Q: What is the starting design, and how does it sit?

A: It is a three-helix minibinder against a YopX protein domain-containing protein from Bacillaceae.

Target: MGRMIESKFRVWSKHTKKMFHDGFYISQNGDLFQNDSLDYKSKDLYEVMQYTGLKDSKGNEIYEGDIVKISDHPFQGSIDINGNYEVYHNEYMELSCGGWYLHRMRHWAEVIGNKYENNNLLKGADEE

Starting binder: DDDDLDEIVEYLMRQIEQALDRYYRDKNASPFGRRLKKRILSQLRRRRRKTPPKGLIAEFRQILAFFLQDPN

A model of the two together, with the target as the first chain:
Amino acid sequence: MGRMIESKFRVWSKHTKKMFHDGFYISQNGDLFQNDSLDYKSKDLYEVMQYTGLKDSKGNEIYEGDIVKISDHPFQGSIDINGNYEVYHNEYMELSCGGWYLHRMRHWAEVIGNKYENNNLLKGADEE
Amino acid sequence: DDDDLDEIVEYLMRQIEQALDRYYRDKNASPFGRRLKKRILSQLRRRRRKTPPKGLIAEFRQILAFFLQDPN
């Protein structure tokens, strides 16, 4: 084990439409609690987003659900690669952005928002 | 003469495909890696249809060189 990955997260409230960077706690069983009183929170109403352990090209921390803008990729023109992509774990638990491996793409990536506050940045031309 | 350039481009496409197999270690074990390879090759084929062969050789050599380098 060569290094310890930082265990950080943020929480989106679906009900109040608010992003929280602190004030939440996750138990070892994965239950979500808020405030010092440890108020139980239903996961149906909240989304937990983990820090990926990776930083974008500007040194910004990349979280699950972030939107990254890929720019000036050396292959653009041959491959249509520049664009805005959601950061997520795929079905094989691999960190991805728009079908690309995030660990390779991060060098041309800049965090520009997230899917809950800025979902319009992900719409394709066909879905406008 | 354009046929000779087309053959060079075809050769480079085959070399890129082989390099992609090596570059993405888990491609055969992960459908994600296979889809990524397919996506890249499909886009290069579209590029080839839209561009004369002479304009592609330097471009495709650069892409090949990238995938031949250490992925670290």

The binder's second helix runs along target Y92, E94, W100, Y101 and I79. Its first reaches target Y101 and R104, and its third covers target F75. All structures and outcomes here are computed predictions, unconfirmed by experiment.

Q: Binder F32 packs against target N90, S96 and G99 to Y101, and F67 against target F75. If I introduce F to A at position 32 and F to L at position 67, does predicted binding go down?

A: No, it goes up, making this the current lead. A32 touches target Y92, while L67 keeps the F75 contact. Less bulk may let the helix settle, though either replacement could be responsible.

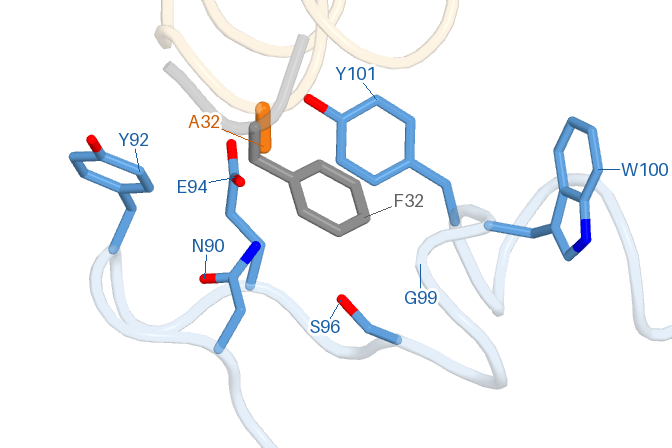
F to A at position 32 near target Y92 and Y101, with old side chains gray, new ones orange and target residues blue. Each close-up shows one of several predicted models, with close polar atoms joined by dashes; the description keeps to bonds found in a majority of the models.

Q: Binder Y23, Y24 and A32 touch target R104, Y101 and Y92 respectively. Would Y to F at position 23, Y to V at 24 and A to L at 32 be preferred?

A: No, the current lead is predicted to bind far better. The variant has no reliable placement; leucine may crowd position 32, or valine leave a gap.

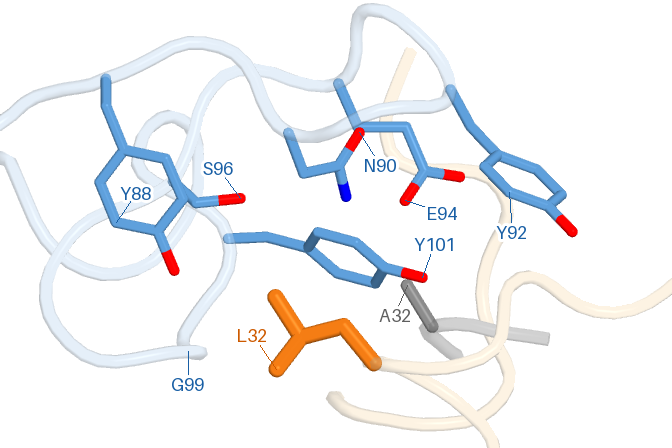
A to L at position 32, near target Y92 and Y101.

Q: Categorise Q to D at position 43 with Q to N at 62. The first glutamine touches target I79 and hydrogen-bonds to D80's backbone; the second grazes P74.

A: Affinity-reducing, in the prediction. D43 keeps those contacts and N62 grazes target F75, but the binder shifts. It gains a salt bridge to E94 and hydrogen bonds to Y101, while losing tyrosine packing on R104 and Y101, which may cost more.

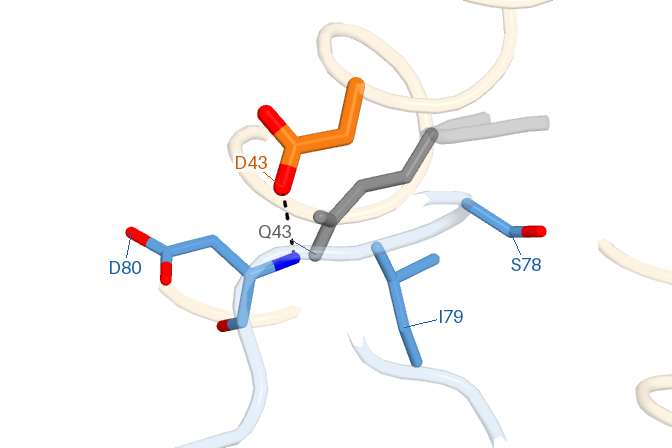
Q to D at position 43, beside target I79 and D80.

Q: Binder S30 and P31 touch target Y92, and S30 hydrogen-bonds to E94. With S to P at position 30 and P to E at 31, does predicted binding fall?

A: Yes, sharply, and no dependable pose emerges. Moving the proline may disturb the start of the second helix in this setting.

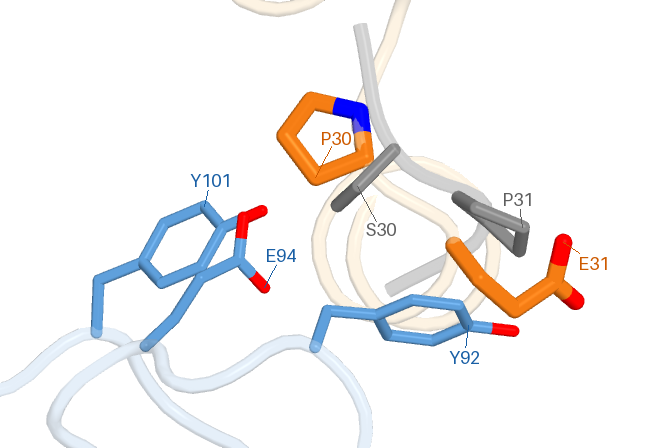
S to P at position 30 and P to E at 31, overlaid on the lead's pose near target Y92 and E94.

Q: Would N to L at position 28 with Q to N at 43 be preferred? The old residues hydrogen-bond to target E94 and D80's backbone.

A: No, the lead is strongly favored in the prediction, and the variant's placement is uncertain. Leucine's side chain cannot hydrogen-bond, and asparagine has less reach.

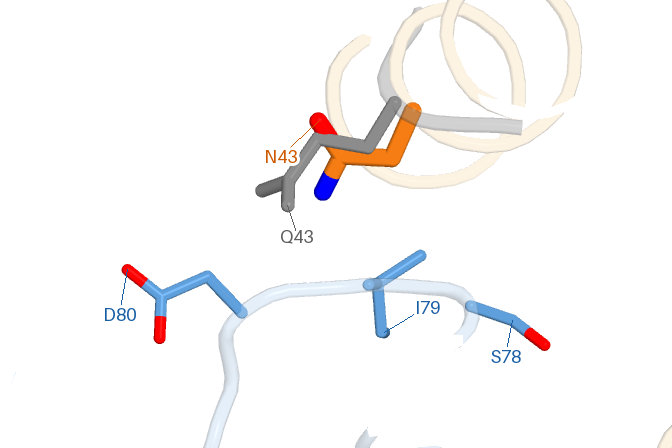
Q to N at position 43, overlaid on the lead's pose near target I79 and D80.

Q: Categorise K to R at position 27, which brushes target H103, with P to E at 31, which rests on Y92.

A: Predicted to be strongly affinity-reducing, without a trustworthy pose. Losing proline's rigidity could matter, but the cause is unresolved.

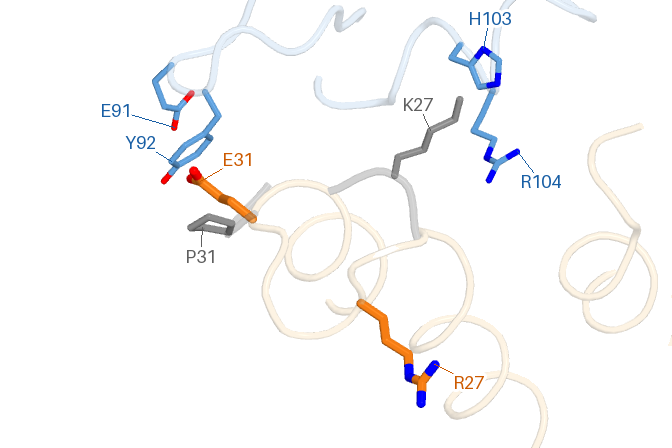
K to R at position 27 and P to E at 31, overlaid on the lead's pose near target H103 and Y92.

Q: Binder P31 touches target Y92, L36 touches W100 and Y101, and Q69 has no steady partner. With P to E at position 31, L to D at 36 and Q to N at 69, does predicted binding drop?

A: No, it rises greatly, and this becomes the lead. D36 keeps the packing and hydrogen-bonds to target Y101's backbone. Binder E31 still touches Y92, its backbone and A32's bond to target E94, and binder Y24 gains packing on R104. Unlike proline, glutamate offers a backbone NH. Since E31 appeared in two weaker variants, it probably needs the right company, perhaps D36.

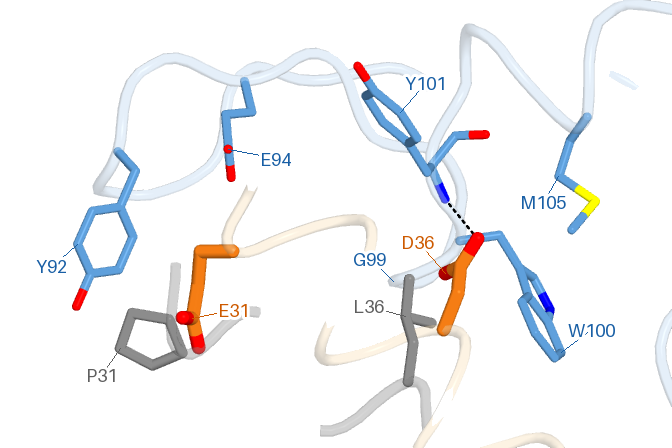
L to D at position 36 and P to E at 31, beside target Y92, E94, W100 and Y101.

Q: Would Q to Y at position 43, F to Y at 66 and N to Q at 72 be preferred? The old residues contact, respectively, target I79 and D80; P74, F75 and W108; and R104.

A: No, modelled binding is far weaker. Y66 keeps its neighbors, and Y43 and Q72 add target W100 and H107. However, the D80 hydrogen bond and binder L44's packing on S78 disappear, losses that extra bulk apparently cannot repay.

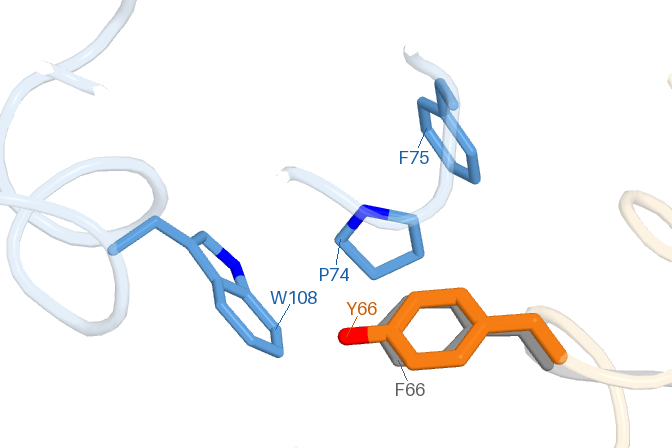
F to Y at position 66, against target P74, F75 and W108.

Q: Categorise S to P at position 30, now only grazing target E94 and Y101, with F to A at 60, which makes no lasting target contact.

A: Strongly affinity-reducing by prediction, with no settled pose. Binder F60 may support the helical bundle, though its effect is not isolated.

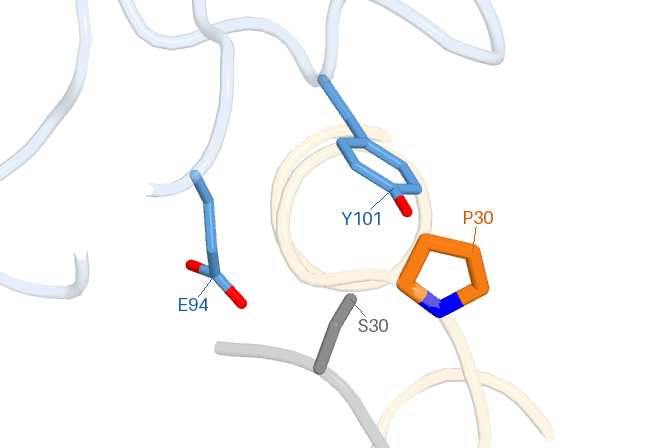
S to P at position 30, overlaid on the lead's pose near target E94 and Y101.

Q: Binder G33 grazes target Y101, E59 hydrogen-bonds to S78, and N72's backbone bonds to R104. With G to L at position 33, E to H at 59 and N to E at 72, does predicted binding decline?

A: Yes, steeply. H59 gains contacts around target P74 to S78, and L33 packs on Y101 and R104. But E72 only skims R104, and binder Y23 and Y24 stop packing on it, perhaps displaced by the leucine.

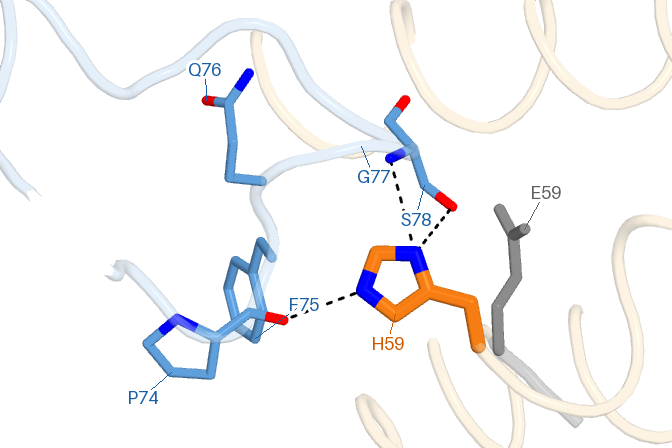
E to H at position 59, beside target P74 to S78.

Q: Would R to Y at position 35, L to W at 44 and R to Y at 47 be preferred? R35 forms a salt bridge with target E91; the others touch S78, and L44 also I79.

A: No, the lead is expected to bind far better. The variant cannot be placed reliably, possibly because it removes a charge pair and crowds the target loop.

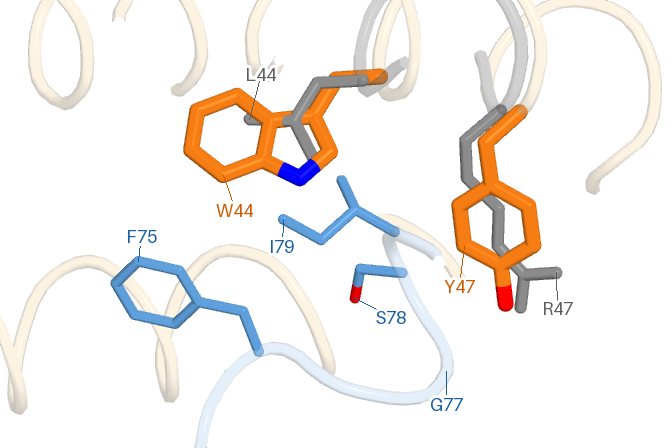
L to W at position 44 and R to Y at 47, overlaid on the lead's pose near target S78 and I79.

Q: Categorise R to K at position 35, R to Y at 39 and I to E at 40. R35 pairs with target E91, R39 contacts G98 and W100, and I40 sits against F75, I79 and W100.

A: Strongly affinity-reducing as modelled, with no credible pose. Burying glutamate among those hydrophobic residues is a likely cost.

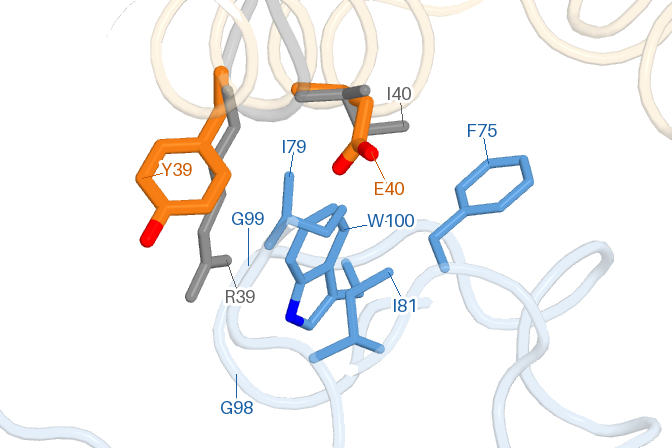
I to E at position 40 and R to Y at 39, overlaid on the lead's pose near target F75, I79 and W100.

Q: Binder D4 has no stable target contact, and S30 skims target E94 and Y101. With D to E at position 4 and S to P at 30, does predicted binding go down?

A: Yes, heavily, leaving the pose uncertain. Such slight contacts do not explain it.

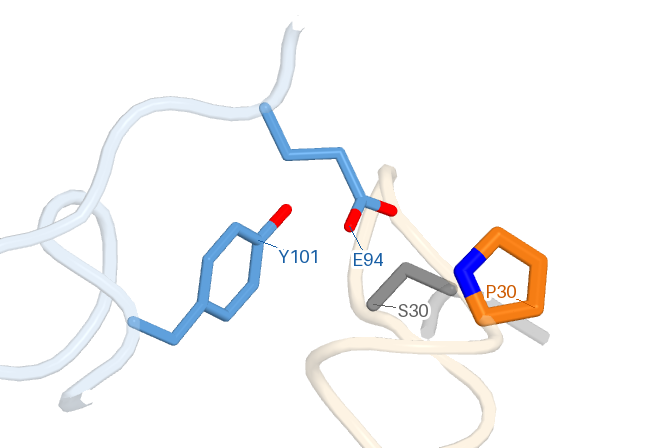
S to P at position 30, overlaid on the lead's pose beside target E94 and Y101.

Q: Would E to G at position 31, R to S at 39 and T to V at 51 be preferred? E31 contacts target Y92 and E94, R39 contacts G98 and W100, and T51 has no regular partner.

A: No, the prediction greatly favors the lead and leaves the variant's position unclear. Glycine may loosen the helix, and serine offers W100 little surface.

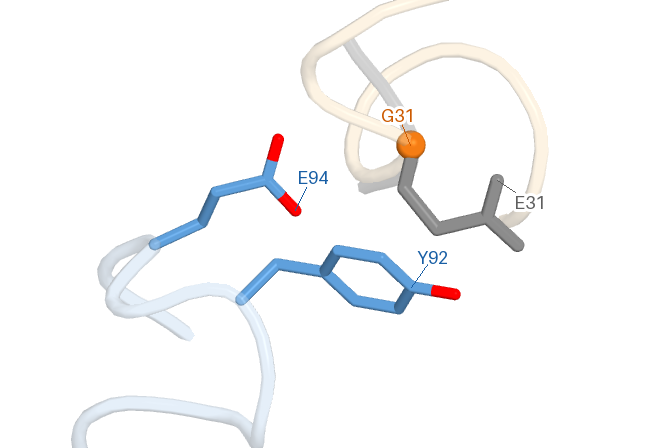
E to G at position 31, overlaid on the lead's pose near target Y92 and E94.

Q: Categorise L to M at position 44, E to K at 59 and N to Y at 72. The old residues contact target S78 and I79, S78, and R104 respectively.

A: Predicted as strongly affinity-reducing, with no convincing pose. Lysine cannot accept a hydrogen bond from S78, which may contribute.

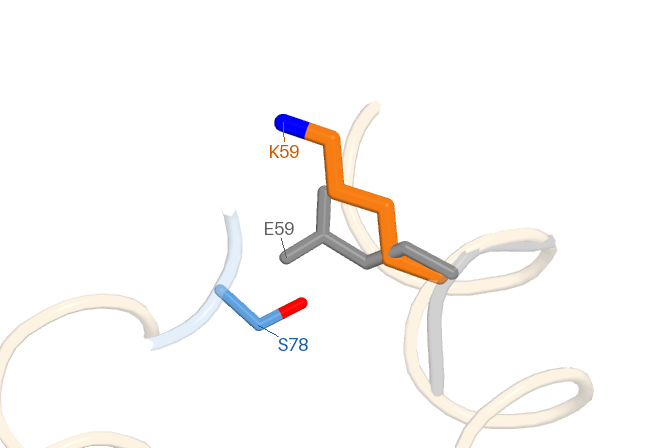
E to K at position 59, overlaid on the lead's pose near target S78.

Q: Binder E31 and A32 bond to target E94, and D36 to Y101. With the starting residues restored, E to P at position 31, A to F at 32 and D to L at 36, does predicted binding drop?

A: Yes, greatly. The binder shifts, P31 loses steady contact, and F32 and L36 pack on target G99 instead. Those hydrogen bonds vanish, along with binder Y24's packing on R104 and I40's on F75, suggesting this stretch sets the whole pose.

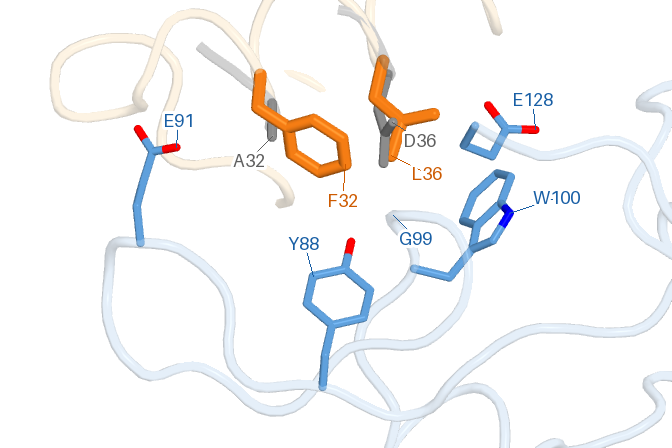
A to F at position 32 and D to L at 36 near target G99 and W100, with the old binder overlaid on the new pose.

Q: Would A to Y at position 32, R to L at 39 and I to S at 63 be preferred? The old residues touch target E94 and Y101, G98 and W100, and F75 respectively.

A: No, computed binding is far poorer, with no secure placement. Bulk at 32 and lost hydrophobic cover for F75 are both plausible causes.

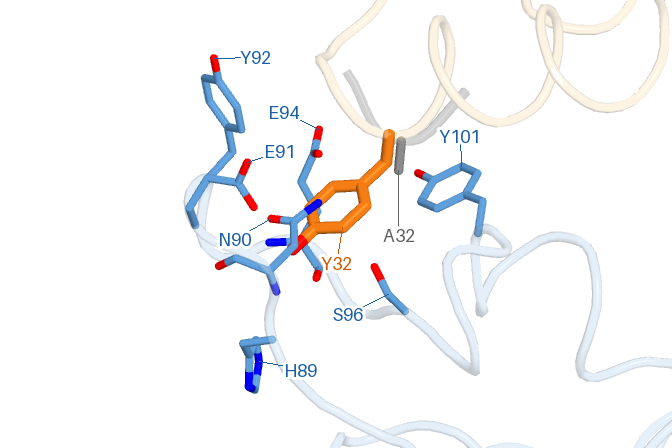
A to Y at position 32, overlaid on the lead's pose near target E94 and Y101.

Q: Categorise D to L at position 36, I to M at 40 and Q to N at 43. D36 and Q43 bond to the target backbone at Y101 and D80, while I40 packs on F75, I79 and W100.

A: Strongly affinity-reducing in the prediction, and the pose is unresolved. Leucine cannot make aspartate's bond, and asparagine may fall short of D80.

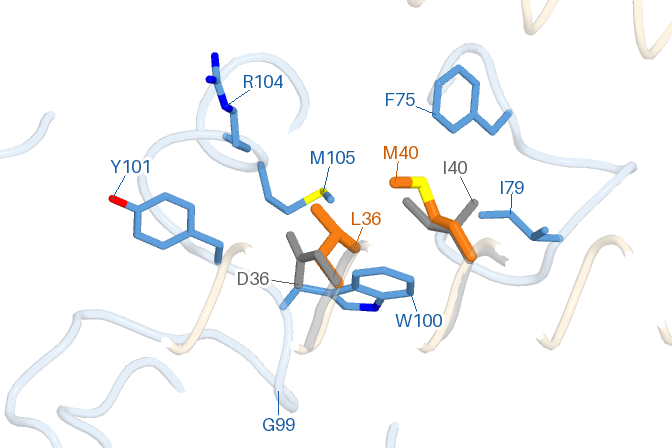
D to L at position 36 and I to M at 40, overlaid on the lead's pose near target I79, W100 and Y101.

Q: Binder S30 grazes target E94 and Y101, R39 touches W100 and bonds to G98's backbone, and P53 has no steady contact. With S to P at position 30, R to E at 39 and P to A at 53, does predicted binding fall?

A: No, it rises, giving a new lead. P30 grazes target E94, E39 still packs on W100, and binder D26 gains packing on Y101, although the G98 bond and binder N72's bond to R104 go. Proline at 30 accompanied large losses earlier, so its effect seems to depend on context; the contacts leave the gain largely unexplained.

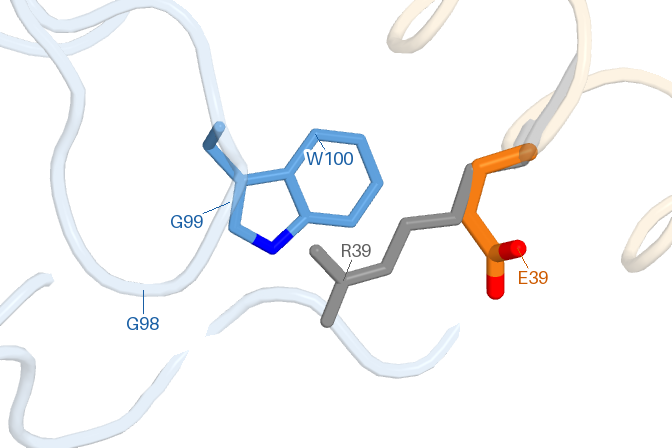
R to E at position 39, beside target G98 and W100.

Q: Which design is best overall?

A: That last variant, with a confidently modelled interface and far better predicted binding than the start. It carries P30, E31, A32, D36, E39, A53, L67 and N69.

Final binder: DDDDLDEIVEYLMRQIEQALDRYYRDKNAPEAGRRDKKEILSQLRRRRRKTPAKGLIAEFRQILAFLLNDPN

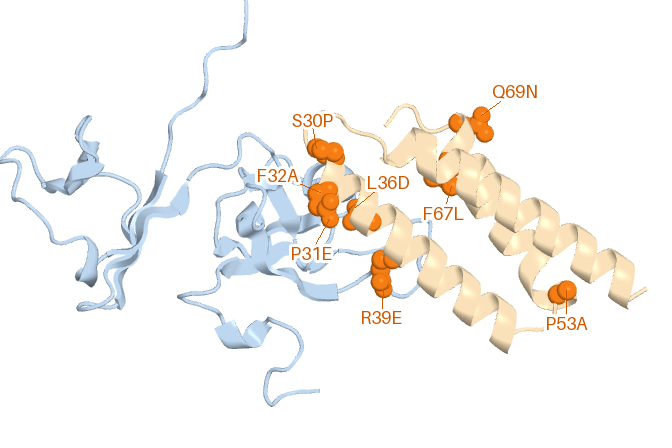
The final complex, with the target pale blue, the binder pale orange and side chains differing from the start as orange spheres.

Q: What does this target want from a binder?

A: The predictions favor a close-fitting second helix: free backbone NH groups at 31 and 32 for target E94, a small side chain at 32, and aspartate at 36 for Y101's backbone. Hydrophobic side chains at binder 40, 44, 63, 66 and 67 cover the target patch formed by F75, I79, W100 and W108. Around it, the best design pairs binder R35 with E91, Q43 with D80's backbone, E59 with S78, and Y23, Y24 and D26 with R104.

The predictions disfavor variants with bulk at 32 or 33, charge at 40, lost hydrophobicity at 63, or a replacement for Q43. Because replacements always came in groups, these preferences are inferences, and positions 30 and 31 show how much the combination can matter.